Fitting a Minibinder to a Bacterial Transcriptional Repressor

An arginine-rich surface poses a chemical problem: each arginine has a flexible, partly greasy stem and a charged tip, and a binder must accommodate both while competing with water. Our target, a bacterial transcriptional repressor, presents such a surface across helices and loops. Every structure here is computed, and every verdict on binding comes from a prediction rather than a measurement.

Target: MGAGTAGTGGSWAQVASARLAEAGYRQGGARLAVIELLDGQSCTLTAQEIEDALGDSRRSVGRASVYRILDELEEVGVLTRVELGRGQAGYEPVRPEHHHHHMVCERCGRVEPFDDRALEEAIASVSSSVDFEVTGHDVTLRGLCRRCRLDAG

Starting binder, 84 residues: QRRAAGLSLRQMKRLIREWAREEYDLSSREGRAELIADLEYMIKTGKFFVAGEIYVFDEPKYRGLFRRVKRFVRRIIRRLRRLN

Folding the sequences together gives this model.
């Protein structure tokens, strides 16, 4: 992995499609629809929100297909699952140049990204001091978003 | 939303047939392939996404029903594959 992807028009959608093909999954209208929807999103979406958005855009995809395709995308490493609480999961594209963590509003389910250099340095320091091969980390902060905090009157 | 699998085998068969006919284009190779993929996923996960509901068979009392539903679904898959 030496060279960056110079001059690429490579979108997340193109990477996701390539990864699925490498894993043996066929291209199809349902997979394309879900991938195109997710490529256009910067926020975390639940499976229900994805299904609803597909229905609104006249690119109807069955509920089983939505869940199946989300599992497939997570399996090949192009989609991250974020636990929202109450048995719900949100999904967002993995973008290799952007490592970030999440804040989850416990009232409304809003998910916001964050990163912090000091946090990453602390995690790296811990990772180098343990007798364990650390291959990744996830941080989720939970609380109330600005809107829900202001509604608490 | 999830439902406990409280339906009889006959009821599950009817729901699956009706849902498949309404939600998939069974006259095309592509539609049949998509249904096959979704049916295989449902067998693999034990979650049956039918007519806007999710039927699960994770309790021991549903083991016999689940086995029979899987057998029925595999029969559908074989039939669809012969058409493709």
């Amino acid at each position: 992995m030496g060279a960056g992807t110079a001059g690429t028009g490579g979108s997340w959608a193109q990477v996701a499609s390539a990864r699925l093909a490498e894993a043996g999954y066929r291209q199809g209208g349902a997979r394309l629809a879900v991938i195109e929807l997710l490529d256009g999103q910067s926020c975390t979406l639940t499976a229900q929100e994805i299904e609803d958005a597909l229905g609104d855009s006249r690119r109807s995809v069955g509920r089983a297909s939505v869940y199946r395709i989300l599992d497939e995308l997570e399996e090949v490493g192009v989609l991250t699952r974020v636990e929202l609480g109450r048995g719900q999961a949100g999904y967002e594209p993995v973008r290799p140049e952007h490592h970030h963590h999440h804040m989850v509003c416990e009232r409304c389910g809003r998910v916001e990204p964050f990163d912090d250099r000091a946090l990453e340095e602390a995690i790296a320091s811990v990772s180098s001091s343990v007798d364990f091969e650390v291959t990744g980390h996830d941080v989720t902060l939970r609380g109330l978003c600005r809107r829900c905090r202001l509604d608490a009157g | 939303q999830r439902r406990a699998a409280g339906l009889s085998l006959r009821q599950m068969k009817r729901l699956i047939r009706e849902w498949a006919r309404e939600e998939y284009d069974l006259s095309s190779r592509e539609g049949r392939a998509e249904l096959i993929a979704d049916l295989e996923y449902m067998i693999k996960t034990g979650k049956f996404f039918v007519a806007g509901e999710i039927y699960v068979f994770d309790e021991p009392k549903y083991r016999g029903l689940f086995r029979r539903v899987k057998r029925f679904v595999r029969r559908i898959i074989r039939r669809l594959r012969r058409l493709n």

At the start, E34 and D38 on the binder's second helix pair with target R68 and hydrogen-bond to target S65. Binder Y41 lies against target Y67, R68 and D71, while F49, on a binder strand, covers target R63, A64 and Y67. All swaps are in the binder, and each mutant is compared with the working design, the best so far.

Problem: Is A37E predicted to harm or help the complex?

Solution: It helps greatly. On the second helix, alanine only grazes target R68. Glutamate packs against it and forms salt bridges with target R26, R31 and R68, while binder E30 and A33 also engage R26. A carboxylate amid these positive charges likely explains the gain. This becomes the working design.

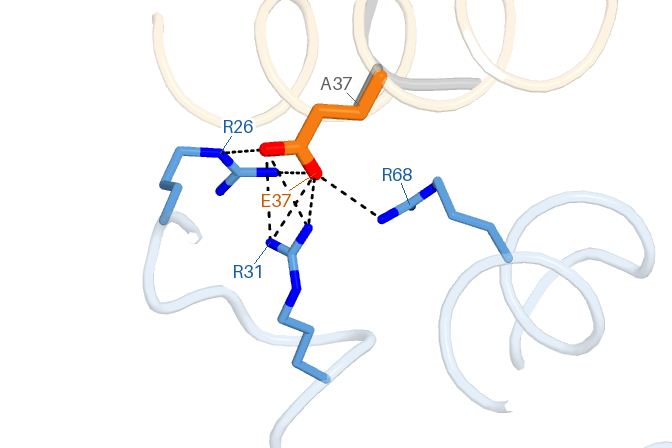
A37E beside target R26, R31 and R68, with the old side chain gray, the new one orange and target residues blue. In every panel, a dashed line is a polar contact in that particular model; some don't hold up in repeat predictions, and the text doesn't count them.

Problem: Do E18Q, E30D and L39A improve predicted binding?

Solution: Yes, it goes up. Positions 18 and 39, on the first and second helices, make no lasting target contact before or after. On the second helix, D30 keeps glutamate's salt bridge to target R26 but drops its hydrogen bond to the target G29 backbone. The contacts do not explain the gain. All three swaps carry forward.

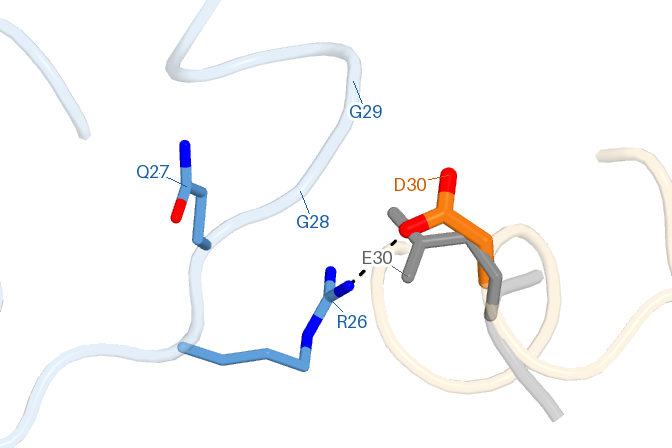
E30D near target R26, G28 and G29.

Problem: Does the mutant with E34W, Y41M and I54M lose or gain predicted affinity?

Solution: It loses heavily, and the model cannot place it reliably. Previously, E34 paired with target R26 and R68, Y41 hydrogen-bonded to target D71, and I54, on the third strand, rested on target R63. Losing a charge and an aromatic ring may both matter, but blame cannot be divided. The working design stays.

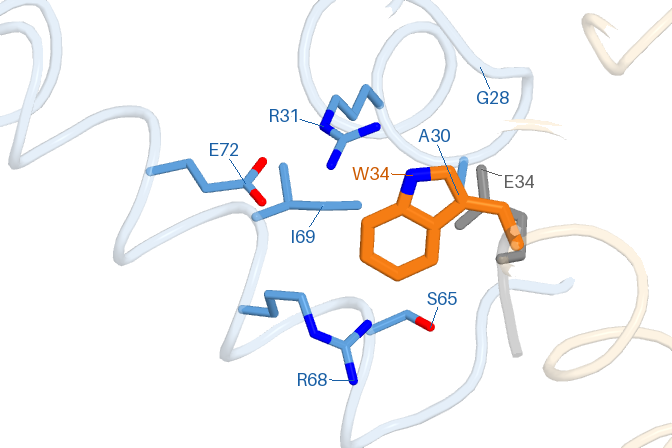
E34W near target R31, S65 and R68.

Problem: Is A33D expected to outperform the working design?

Solution: No, they perform alike. Both residues pack against target R26 from the second helix. Aspartate adds a salt bridge to it, and binder D30 gains a hydrogen bond to the target G29 backbone. Perhaps R26, already paired with binder acids, has little more to offer. A33 stays.

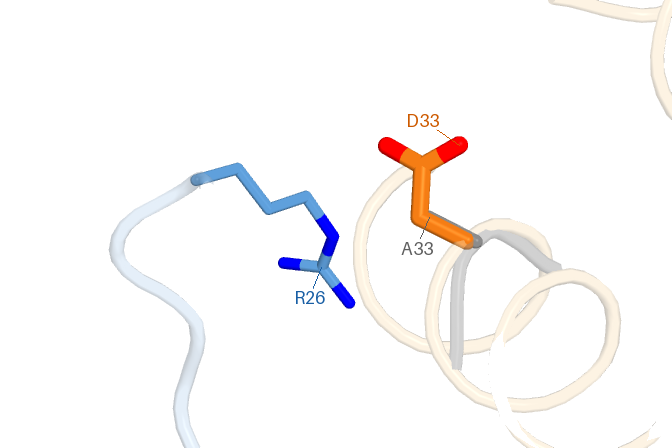
A33D beside target R26.

Problem: E37R, D38K and F49D: good or bad for predicted binding?

Solution: Very bad, with no dependable placement. E37 and D38 both paired with target R68, so reversing their charges probably brings repulsion. Aspartate also replaces the ring that covered target R63, A64 and Y67. The effects cannot be separated, and none of the swaps is kept.

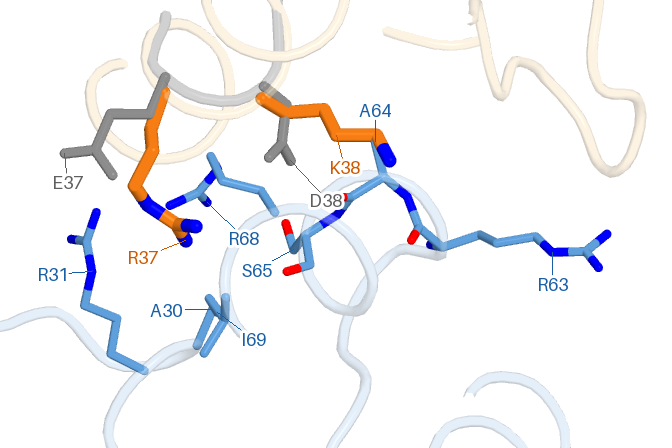
E37R and D38K laid onto the earlier design's pose, near target R31, S65 and R68.

Problem: In the model, are E37M, Y41R and F49M harmful or helpful?

Solution: Very harmful, and the binding arrangement becomes uncertain. Methionine cannot make E37's salt bridges, and the binder gives up both rings that lay against target Y67. Any of these losses could contribute. The working design stands.

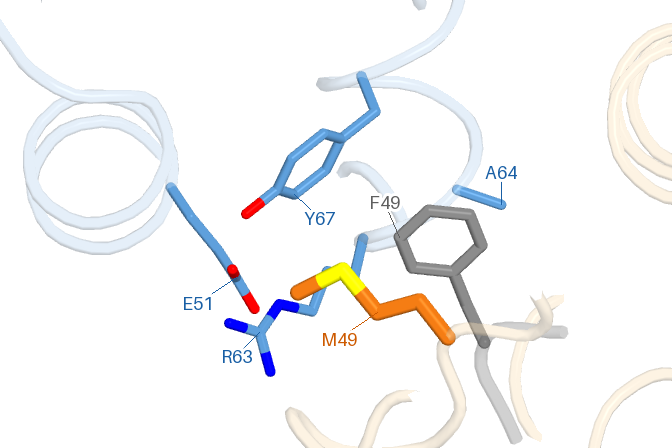
F49M laid onto the earlier design's pose, near target R63, A64 and Y67.

Problem: Do D30H, E37A and Y41E make the binder bind better in the prediction?

Solution: No, far worse, without a trustworthy pose. The mutant removes acids that paired with target R26 and puts one where tyrosine hydrogen-bonded to target D71. Lost attraction and new repulsion are plausible causes. We discard it.

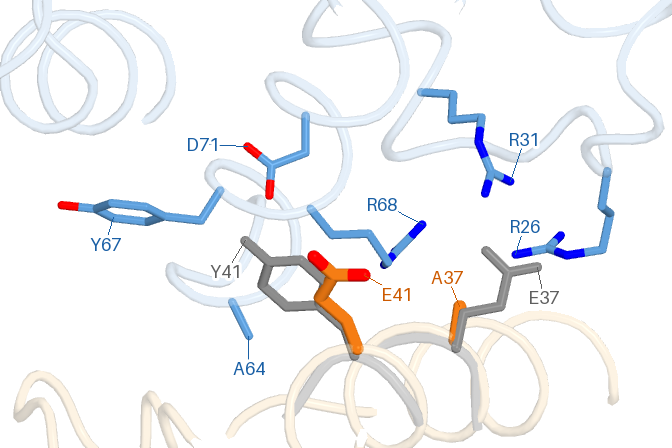
Y41E and E37A laid onto the earlier design's pose, near target R26, R31, R68 and D71.

Problem: With S27D, G31N and E34D, is predicted affinity lost or gained?

Solution: It is gained. Loop position 27 has no stable target contact either way, N31 on the second helix just brushes target R59, and D34 keeps the salt bridges to target R26 and R68. Elsewhere, binder loop residue E23 now packs on target G62 and hydrogen-bonds to the target R63 backbone, while binder Y24 settles against target V61. This closer fit may explain the gain, though no single swap earns the credit. All three join the working design.

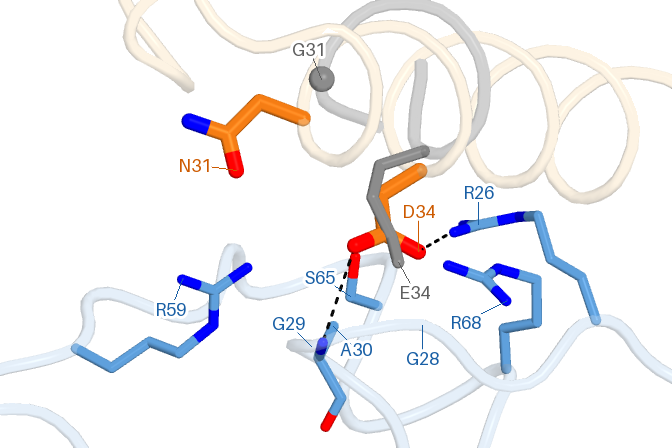
E34D and G31N near target R26, R59 and R68.

Problem: Should the mutant with Y24E, D30Q and F49L outperform the working design in the model?

Solution: It falls far short. Y24 touched target V61 and hydrogen-bonded to target G62 and S65, whereas glutamate holds nothing steadily. Q30 offers target R26 a hydrogen bond in place of D30's salt bridges to target R26 and R59. L49 keeps phenylalanine's neighbors. Binder E23 lets go too, and D34 loses target R68, suggesting a broadly loosened interface. Nothing carries forward.

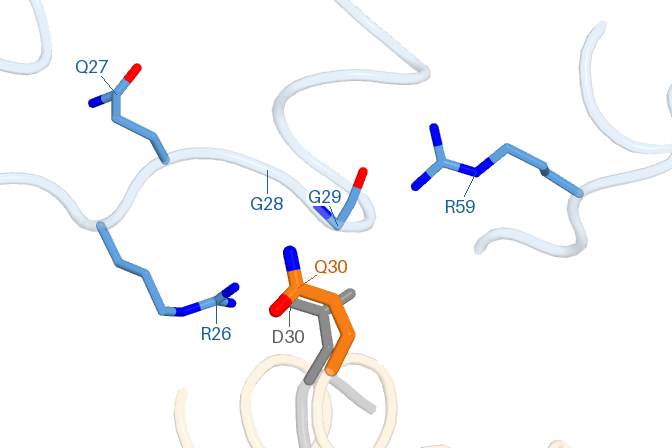
D30Q near target R26, G29 and R59.

Problem: D30E, D34E and E37A: a good or bad idea for expected binding?

Solution: Bad, with a steep drop. E30 makes no lasting contact, E34 keeps target R68 but loses R26, and A37 merely packs on target R68. The new E23 contacts and Y24's packing on target V61 vanish too. Keeping the charge at 30 and 34 evidently does not guarantee the same partners. The working design is unchanged.

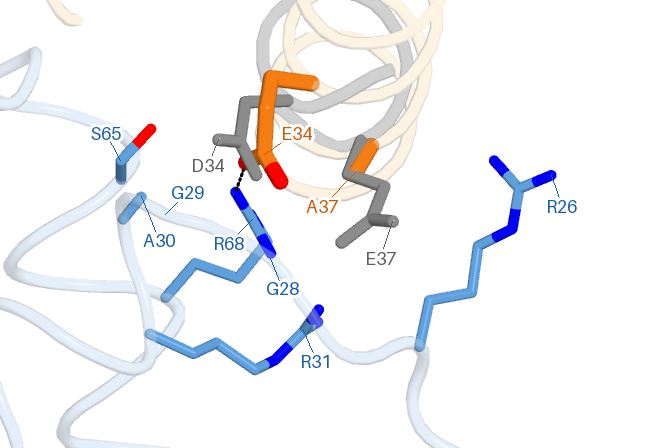
D34E and E37A near target R26, R31 and R68.

Problem: Is D30L computed to be harmful or helpful?

Solution: Strongly harmful. Aspartate pairs with target R26 and R59, packs on target G28 and hydrogen-bonds to the target G29 backbone. Leucine scarcely reaches G29, and the binder's E23 and Y24 lose packing. A greasy side chain seems unsuited to this polar spot. D30 stays.

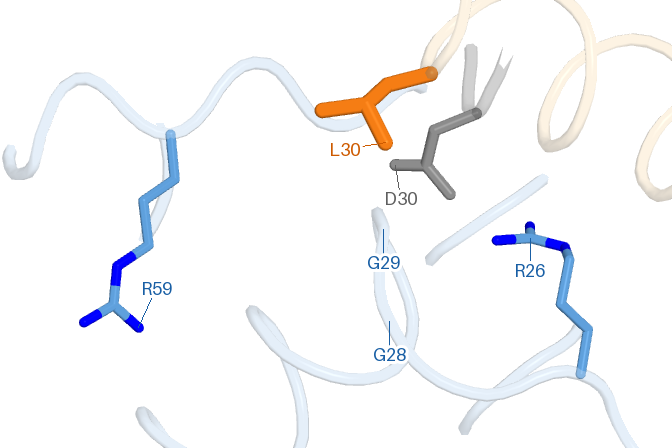
D30L near target R26, G29 and R59.

Problem: Does E37A alone raise predicted binding?

Solution: No, it lowers it. Alanine still packs on target R68 but gives up the salt bridges to target R26, R31 and R68, and packing by binder E23 and Y24 slips. Those bridges apparently outweigh glutamate's closeness to the like-charged target E72. We keep E37.

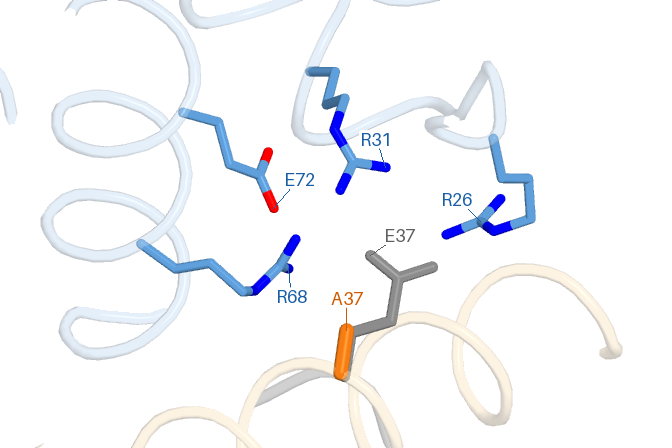
E37A near target R26, R31, R68 and E72.

Problem: Do Y24H, D30Y and D38M cost or add predicted affinity?

Solution: They cost a great deal, leaving no reliable pose. Y24 and D38 both hydrogen-bonded to target S65, and D30 and D38 paired with target arginines. Removing both acids probably hurts, though Y24H may contribute. The mutant is set aside.

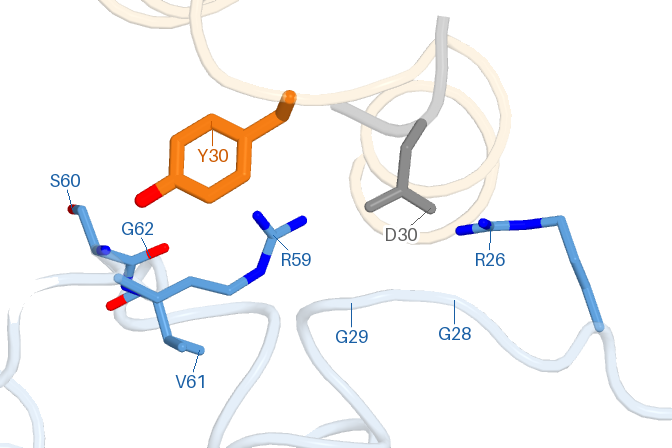
D30Y laid onto the earlier design's pose, near target R26, G29 and R59.

Problem: Is D30E alone predicted to beat the working design?

Solution: No, it underperforms. Glutamate keeps the bonds to target R59 and the G29 backbone but loses target R26, and binder E23 and Y24 again lose packing. With the charge unchanged, the extra methylene likely positions the carboxylate less well. D30 remains.

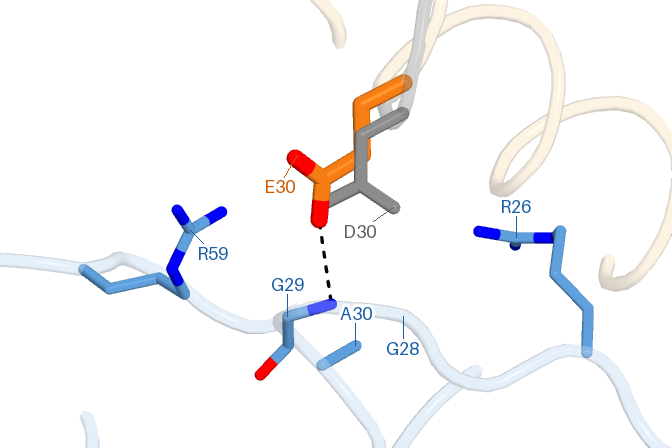
D30E near target R26, G29 and R59.

Problem: D30H alone: good or bad for modelled binding?

Solution: Bad, binding drops. Histidine only skims target R26, Q27 and G29, without aspartate's salt bridges. Being polar but mostly uncharged, it seems an inadequate substitute. The swap is not kept.

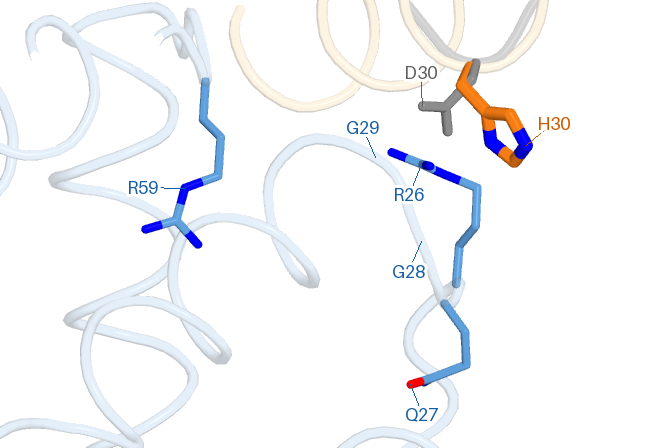
D30H near target R26, Q27 and G29.

Problem: Is F49L alone expected to harm or help the complex?

Solution: It harms it. Leucine touches target R63, A64 and Y67 just as phenylalanine does, so the local contacts do not explain the drop. Binder E23 and Y24 lose packing, however, hinting that the broad ring helps seat the binder. F49 stays.

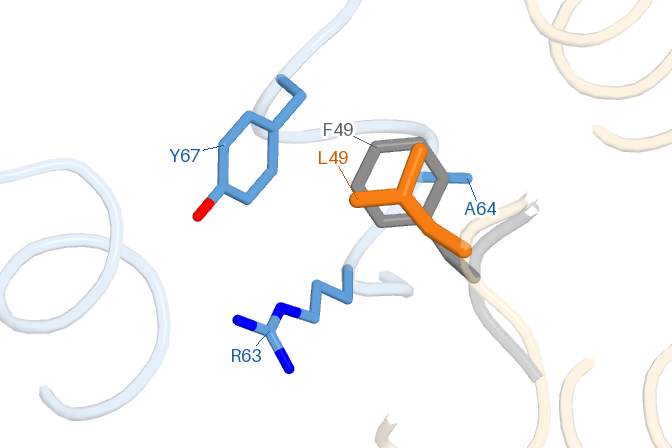
F49L against target R63, A64 and Y67.

The best design carries E18Q, S27D, E30D, G31N, E34D, A37E and L39A. It is predicted to bind far better than the start, with a confidently modelled interface.

Final binder: QRRAAGLSLRQMKRLIRQWAREEYDLDSRDNRADLIEDAEYMIKTGKFFVAGEIYVFDEPKYRGLFRRVKRFVRRIIRRLRRLN

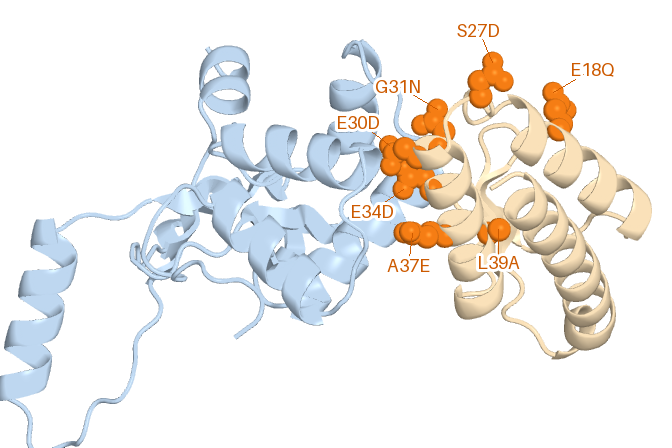
The final complex, with the target pale blue, the binder pale orange and side chains that differ from the start as orange spheres.

The predictions favor an acidic face on the binder's second helix, matched to target R26, R31, R59 and R68. Single swaps give the clearest support to glutamate at 37 and the shorter aspartate at 30. Aspartates at 34 and 38 complete this face, though they are tested only in combinations.

Beside the acids, the predictions favor phenylalanine over leucine at 49, against target R63, A64 and Y67. With less direct evidence, they support keeping Y41 against target Y67 and D71, and E23 and Y24 along the target stretch from V61 to S65. They weigh against removing or reversing the interface acids, lengthening the one at 30 or replacing the aromatic rings, and they show no reward for an extra acid at 33.